# Tuning a minibinder against HypC

Target, the bacterial hydrogenase assembly protein HypC: MCLAIPARILERKDDLAIVELEGVKRECSLQLLPEACAGDWVILHAGFAIERLDEESAMETLNLLSSVFEAETSKNES

Starting binder, 76 residues: SPEERRKRAIFNMVERFVRRLIRIFHRRKREDYGEAMRMKPTIVGIAEEILENFRDEIKPEHYRYVKRMIEERFNQ

Modelled complex:
Amino acid sequence: MCLAIPARILERKDDLAIVELEGVKRECSLQLLPEACAGDWVILHAGFAIERLDEESAMETLNLLSSVFEAETSKNES
Amino acid sequence: SPEERRKRAIFNMVERFVRRLIRIFHRRKREDYGEAMRMKPTIVGIAEEILENFRDEIKPEHYRYVKRMIEERFNQ
């Protein structure tokens, strides 16, 4: 399941970046978004960053995705 | 309705991502045609995967709209 998920770039080297996604570090390719820099929020899909977002838009996207996938902490058993 | 607003927001997000990918492909095609054509299957694959991952979260007419956009706009 490779969703379009916001992540923050921690560092980059050439076309590779380390991003932080919900506290977890991952590698991604910047081949489709070469202008992205450390500190930027990006949308990830299939290991590629495809769009830069400002922080506000990234939070809105995370909130929308949480509503779709019912984050574990909001799962209701009763 | 909250559900209709959510489906609309998801559709808007999906459309925005697909349109972004289309713009990336056409910009690269103008800059370096050979490189762009080599990357085309990857870029189209990303667009198709995004659409299919959210297929059940958007209205059928919105799915068909974006699917047609992918099929048509990458071939302009």
């Amino acid at each position: 399941m490779c969703l379009a998920i916001p992540a923050r770039i921690l560092e980059r080297k050439d076309d590779l970046a380390i991003v932080e996604l919900e506290g977890v570090k991952r590698e991604c390719s910047l081949q489709l978004l070469p202008e992205a820099c450390a500190g930027d929020w990006v949308i990830l899909h299939a290991g590629f960053a495809i769009e830069r977002l400002d922080e506000e838009s990234a939070m809105e996207t995370l909130n929308l995705l949480s509503s779709v996938f019912e984050a574990e902490t909001s799962k209701n058993e009763s | 309705s909250p559900e209709e607003r959510r489906k609309r927001a998801i559709f808007n997000m999906v459309e925005r991502f697909v349109r972004r990918l289309i713009r990336i492909f056409h910009r690269r095609k103008r800059e370096d045609y050979g490189e762009a054509m080599r990357m085309k299957p990857t870029i189209v694959g990303i667009a198709e995967e995004i659409l299919e991952n959210f297929r059940d979260e958007i209205k059928p007419e919105h799915y068909r709209y974006v699917k047609r956009m992918i099929e048509e706009r990458f071939n302009q």

The binder's first two helices cover a largely hydrophobic site: target strand residues I43, H45, F48 and I50, loop residue L32, and helix residues L64, L65 and V68. Target E35 and E51 add negative charge.

All structures and outcomes here are computed, not measured in the lab. Mutations are always in the binder, and each trial builds on the running best, initially the starting design.

## Trial 1: L21W + M39W

True or false: L21W + M39W weakens predicted binding.

Result: True. Binder L21 rests against target I50, while M39 grazes target Q31 and L32. Two tryptophans may crowd this region, but the variant cannot be placed reliably.

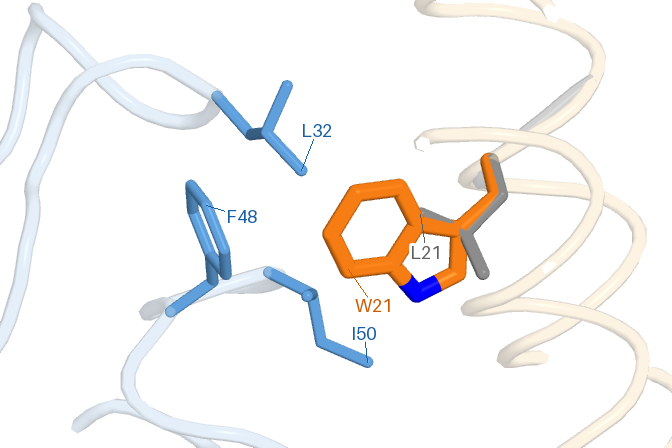
L21W overlaid on the earlier pose near target L32, F48 and I50, with the old side chain gray, the new orange and target residues blue. These views use one predicted model apiece and draw its polar contacts as dashes; the text counts only contacts that most of the models share.

## Trial 2: R16Y + L21E

Does R16Y + L21E make a better predicted binder?

Result: No, a far worse one. Its placement is uncertain. Plausible costs are losing binder R16's salt bridge to target E51 and putting a charge against hydrophobic target I50.

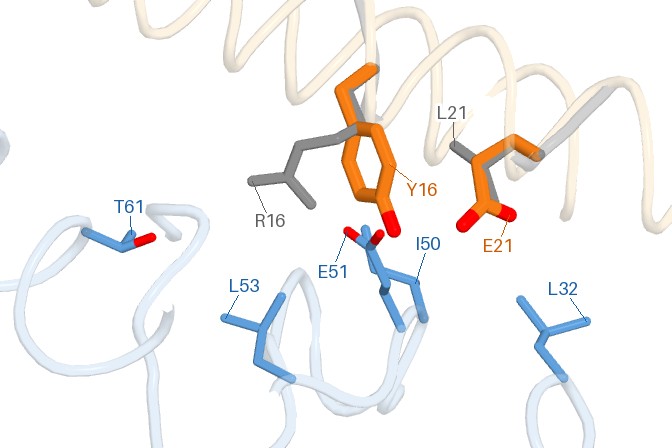
R16Y + L21E overlaid on the earlier pose near target I50 and E51.

## Trial 3: R20N

Any binding benefit from R20N?

Result: Yes, a large predicted benefit. In helix 1, asparagine keeps the hydrogen bond to target I50's backbone and adds packing against target E51. The salt bridge to target E35 passes to binder R27, so a compact residue seems to fit without sacrificing charge pairing. R20N is carried forward.

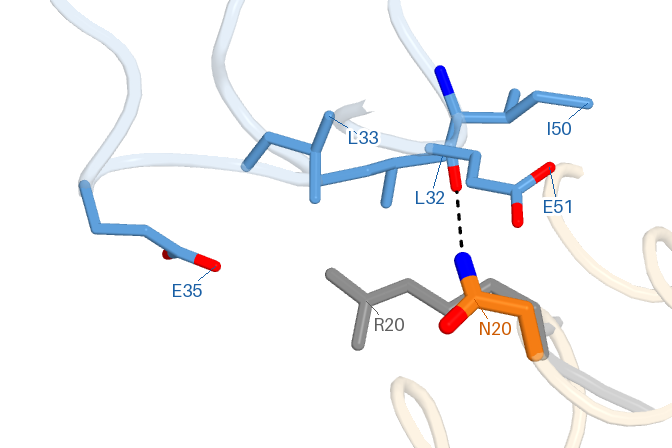
R20N beside target E35, I50 and E51.

## Trial 4: R16K + E49Q

True or false: R16K + E49Q lowers predicted affinity.

Result: True, sharply. Yet lysine still pairs with target E51, and glutamine still hydrogen-bonds to target H45. Binder F17 loses contact with target I50, but the contacts hardly explain so large a drop.

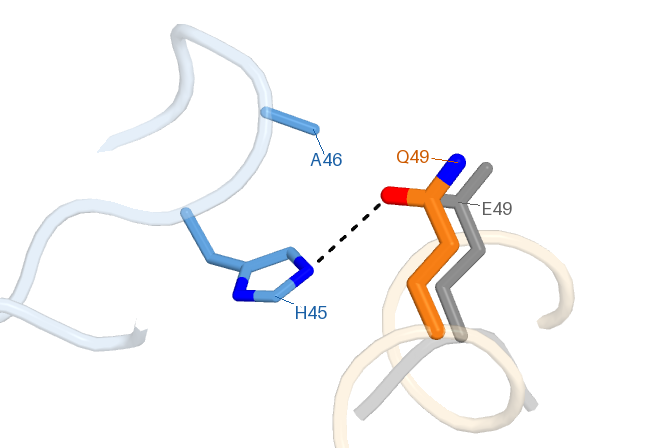
E49Q beside target H45 and A46.

## Trial 5: R16N + N53M

Does R16N + N53M improve modelled binding?

Result: No, it is far worse. Methionine in helix 2 keeps target L3 and adds C2, but asparagine gives up the salt bridge to target E51, which may matter more. Binder F17 also leaves target I50.

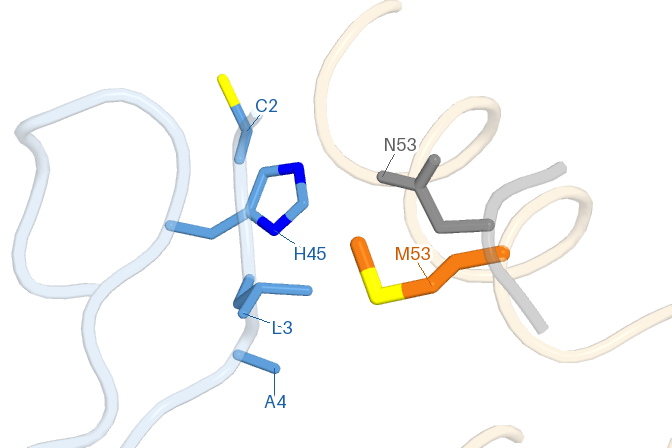
N53M beside target C2 and L3.

## Trial 6: M39T + N53I

Any binding benefit from M39T + N53I?

Result: None; it is a predicted liability. Threonine loses methionine's glancing contacts, while isoleucine retains target L3. Binder R16 gains a hydrogen bond to target T61, but binder F17 again loses target I50. Neither mutation can be singled out.

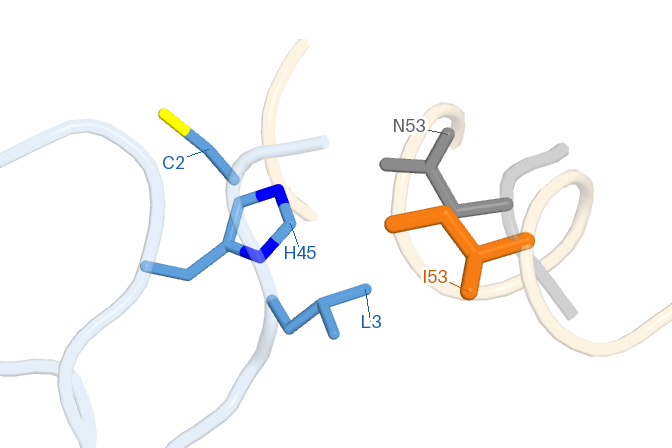
N53I beside target C2, L3 and H45.

## Trial 7: I10V + F17H

True or false: I10V + F17H makes a weaker predicted binder.

Result: False, a stronger one. Valine keeps target L64 but releases V68. Histidine stays against target I43 and trades its other packing for a hydrogen bond to target E51, while binder I50 picks up target A4. A polar ring may suit this acidic edge. Both mutations join the running best.

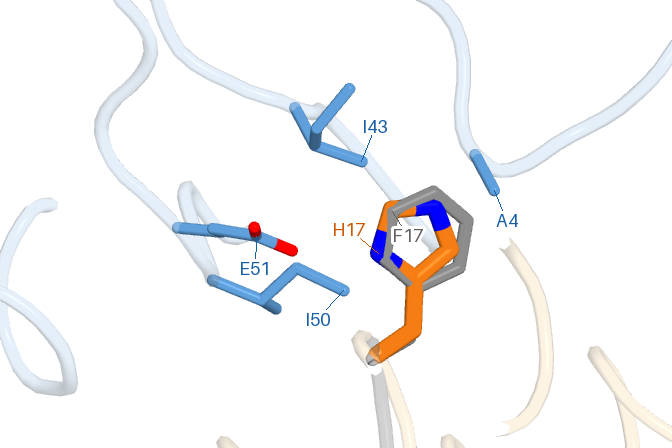
F17H among target A4, I43, I50 and E51.

## Trial 8: M13Y

Does M13Y make a better predicted binder?

Result: No, a worse one. Tyrosine keeps target L64 but exchanges L65 for T61. Along helix 1, binder A9 and R16 lose packing and R27 loses its salt bridge, suggesting that the rigid ring displaces the helix.

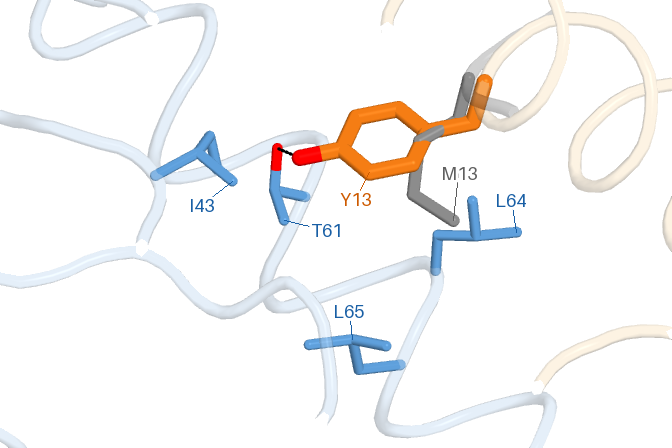
M13Y beside target T61, L64 and L65.

## Trial 9: R6W + I24L

Any binding benefit from R6W + I24L?

Result: None; predicted binding falls steeply. In the running best, binder R6 lies against target S67 and V68, and binder I24 against target L32. The variant has no dependable pose, leaving the cause unclear.

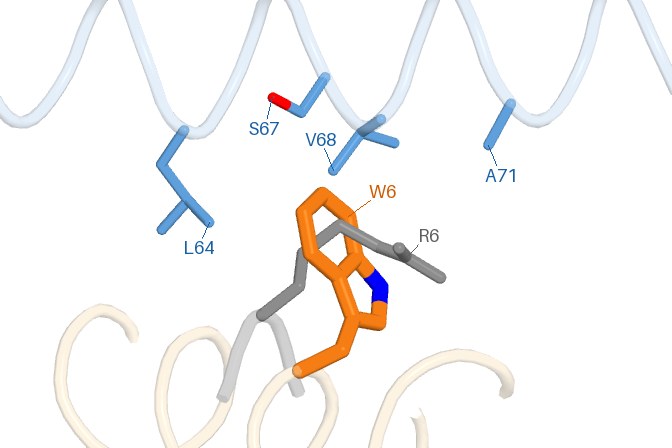
R6W near target S67, V68 and A71.

## Trial 10: M13W + I24F

True or false: M13W + I24F weakens computed binding.

Result: True, greatly. Tryptophan leaves target L65 and hydrogen-bonds to T61, while phenylalanine adds target P34. Binder N20 shifts its hydrogen bond from target I50's backbone to E51, and binder A9 and R16 lose packing. The bulk may unseat helix 1 despite the new contacts.

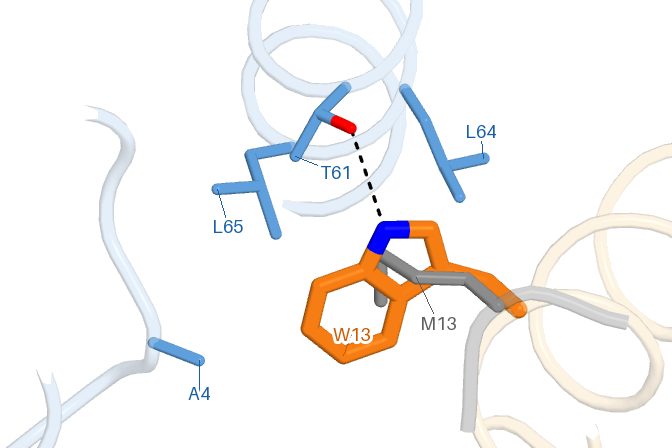
M13W among target A4, T61, L64 and L65.

## Trial 11: R6L + D56W

Does R6L + D56W raise predicted affinity?

Result: No, it lowers it. Leucine only brushes target S67 and V68, perhaps lacking arginine's reach. Binder D56 skims target K75, and tryptophan there finds no lasting partner.

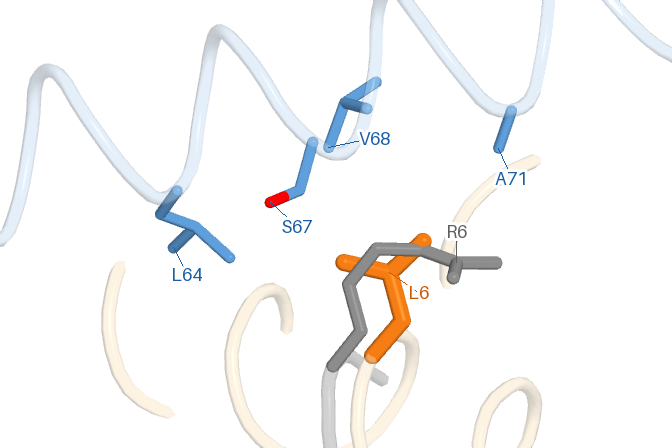
R6L near target S67 and V68.

## Trial 12: V10K + N20Y

Any binding benefit from V10K + N20Y?

Result: None; it is a major predicted liability. Lysine may bring charge against target L64, and tyrosine may crowd target I50's backbone, though no trustworthy pose confirms either idea.

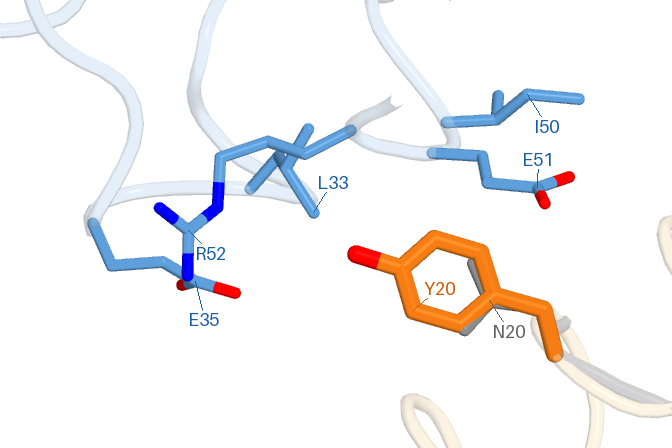
N20Y overlaid on the earlier pose near target E35, I50 and E51.

## Trial 13: I46V

True or false: I46V weakens predicted binding.

Result: True, by a wide margin. From helix 2, isoleucine touches target H45, F48 and I50, whereas valine reaches only H45. Binder E49 also loses its hydrogen bond to that histidine. Removing a single carbon probably leaves this hydrophobic patch underfilled.

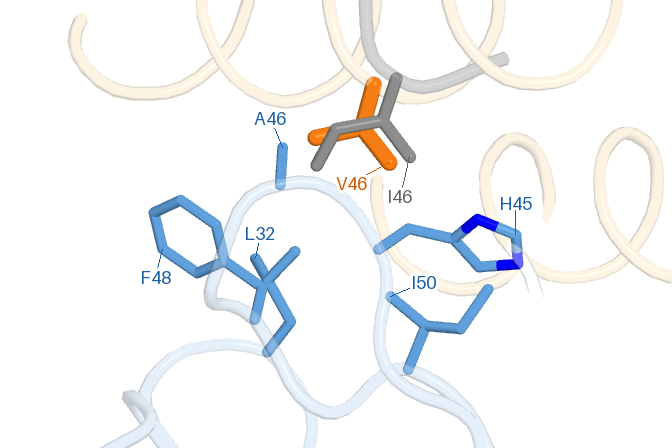
I46V facing target H45, F48 and I50.

## Trial 14: N20S + I46M

Does N20S + I46M make a better predicted binder?

Result: Yes, it does. Serine preserves the hydrogen bond to target I50's backbone. Methionine keeps target H45 and F48 and reaches L32 instead of I50. Binder M13 and R16 now engage target T61, although binder T42 loses target F48. The pair may seat the helices better, and both are carried forward.

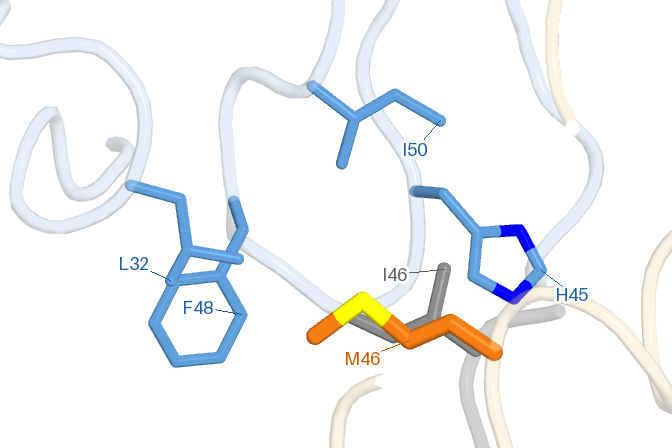
I46M facing target L32, H45, F48 and I50.

## Trial 15: R16V + R27L

Any binding benefit from R16V + R27L?

Result: None; the predicted loss is large. These arginines form salt bridges with target E51 and E35, which nonpolar replacements cannot make. That is a likely cost, though the variant's position is unresolved.

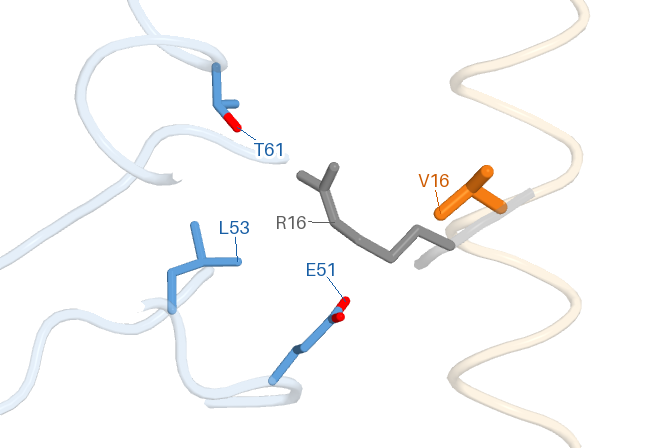
R16V near target E51, L53 and T61.

## Trial 16: I24W + R27H

True or false: I24W + R27H reduces modelled affinity.

Result: True. Tryptophan keeps target L32 but loses I50. Histidine, perhaps too short, forfeits arginine's links to target E35 and the L32 backbone. Binder S20 also loses its hydrogen bond to the target backbone.

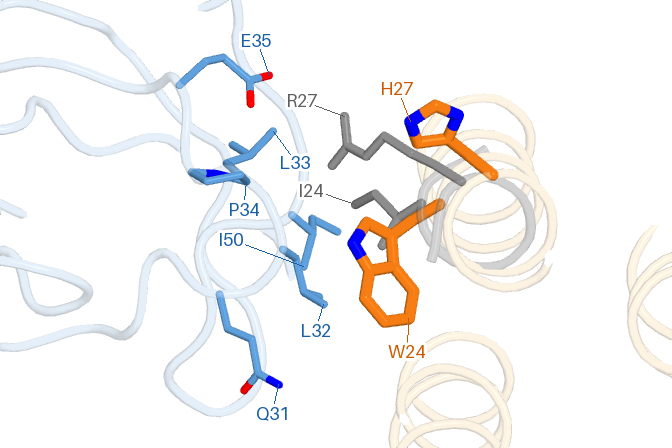
I24W + R27H near target L32, E35 and I50.

## Trial 17: H17Y

Does H17Y improve predicted binding?

Result: No, it becomes far weaker. Tyrosine still touches target A4 and I43 but lacks histidine's hydrogen bond to target E51, suggesting that this bond matters beyond ring packing.

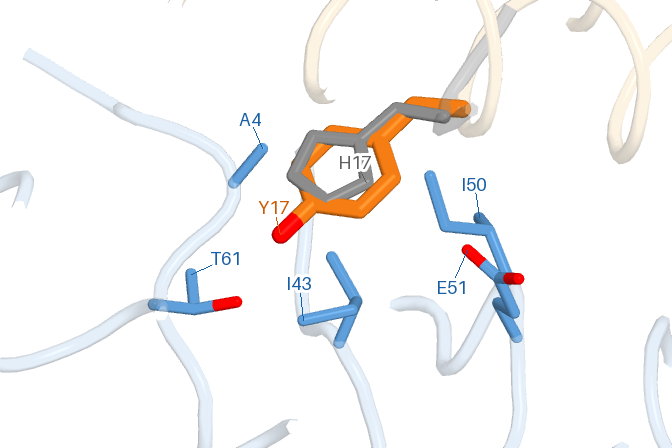
H17Y among target A4, I43 and E51.

## Trial 18: H17F + E35P

Any binding benefit from H17F + E35P?

Result: None; binding is expected to weaken. Phenylalanine likewise keeps target A4 and I43 but cannot hydrogen-bond to E51. Binder position 35 has no stable target contact before or after, though proline could affect helix 2.

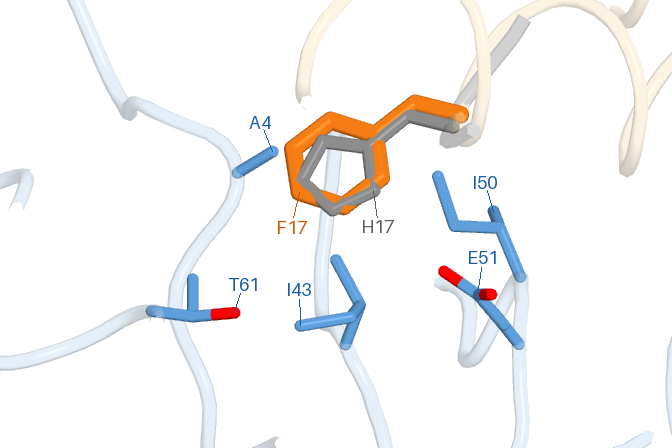
H17F among target A4, I43 and E51.

## What HypC wants from a binder

The overall best, from trial 14, carries I10V + F17H + R20S + I46M and is predicted to bind far better than the start.

Its sequence: SPEERRKRAVFNMVERHVRSLIRIFHRRKREDYGEAMRMKPTIVGMAEEILENFRDEIKPEHYRYVKRMIEERFNQ

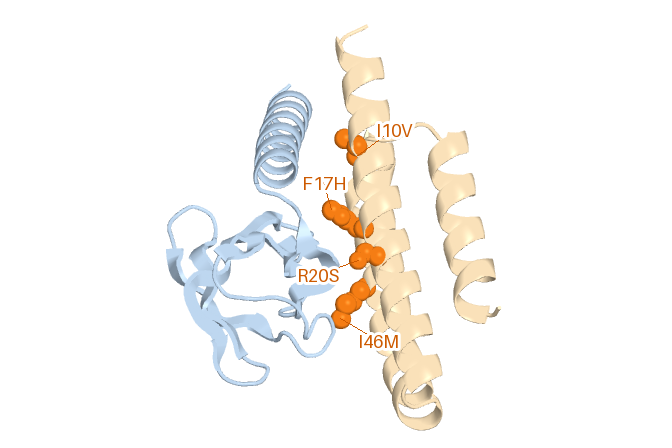
The final complex, with the target pale blue, the binder pale orange and side chains that differ from the start as orange spheres.

Along the target's strands, the predictions favor a compact polar residue at binder position 20 to bond with target I50's backbone, histidine at 17 to bond with target E51, and a hydrophobic side chain at 46 long enough to span target H45 and F48. Against the target's helix, they prefer flexible methionine at binder position 13. Avoid shrinking 46 to valine or placing tyrosine at 13 or 17.

Paired mutations give less certain guidance. They favor keeping binder R16 and R27 opposite target E51 and E35, binder R6 along target S67 and V68, and aliphatic binder V10, L21 and I24 against target L64, I50 and L32. They argue against charge at binder positions 10 and 21, and against bulky aromatics at 13, 20, 21 and 24.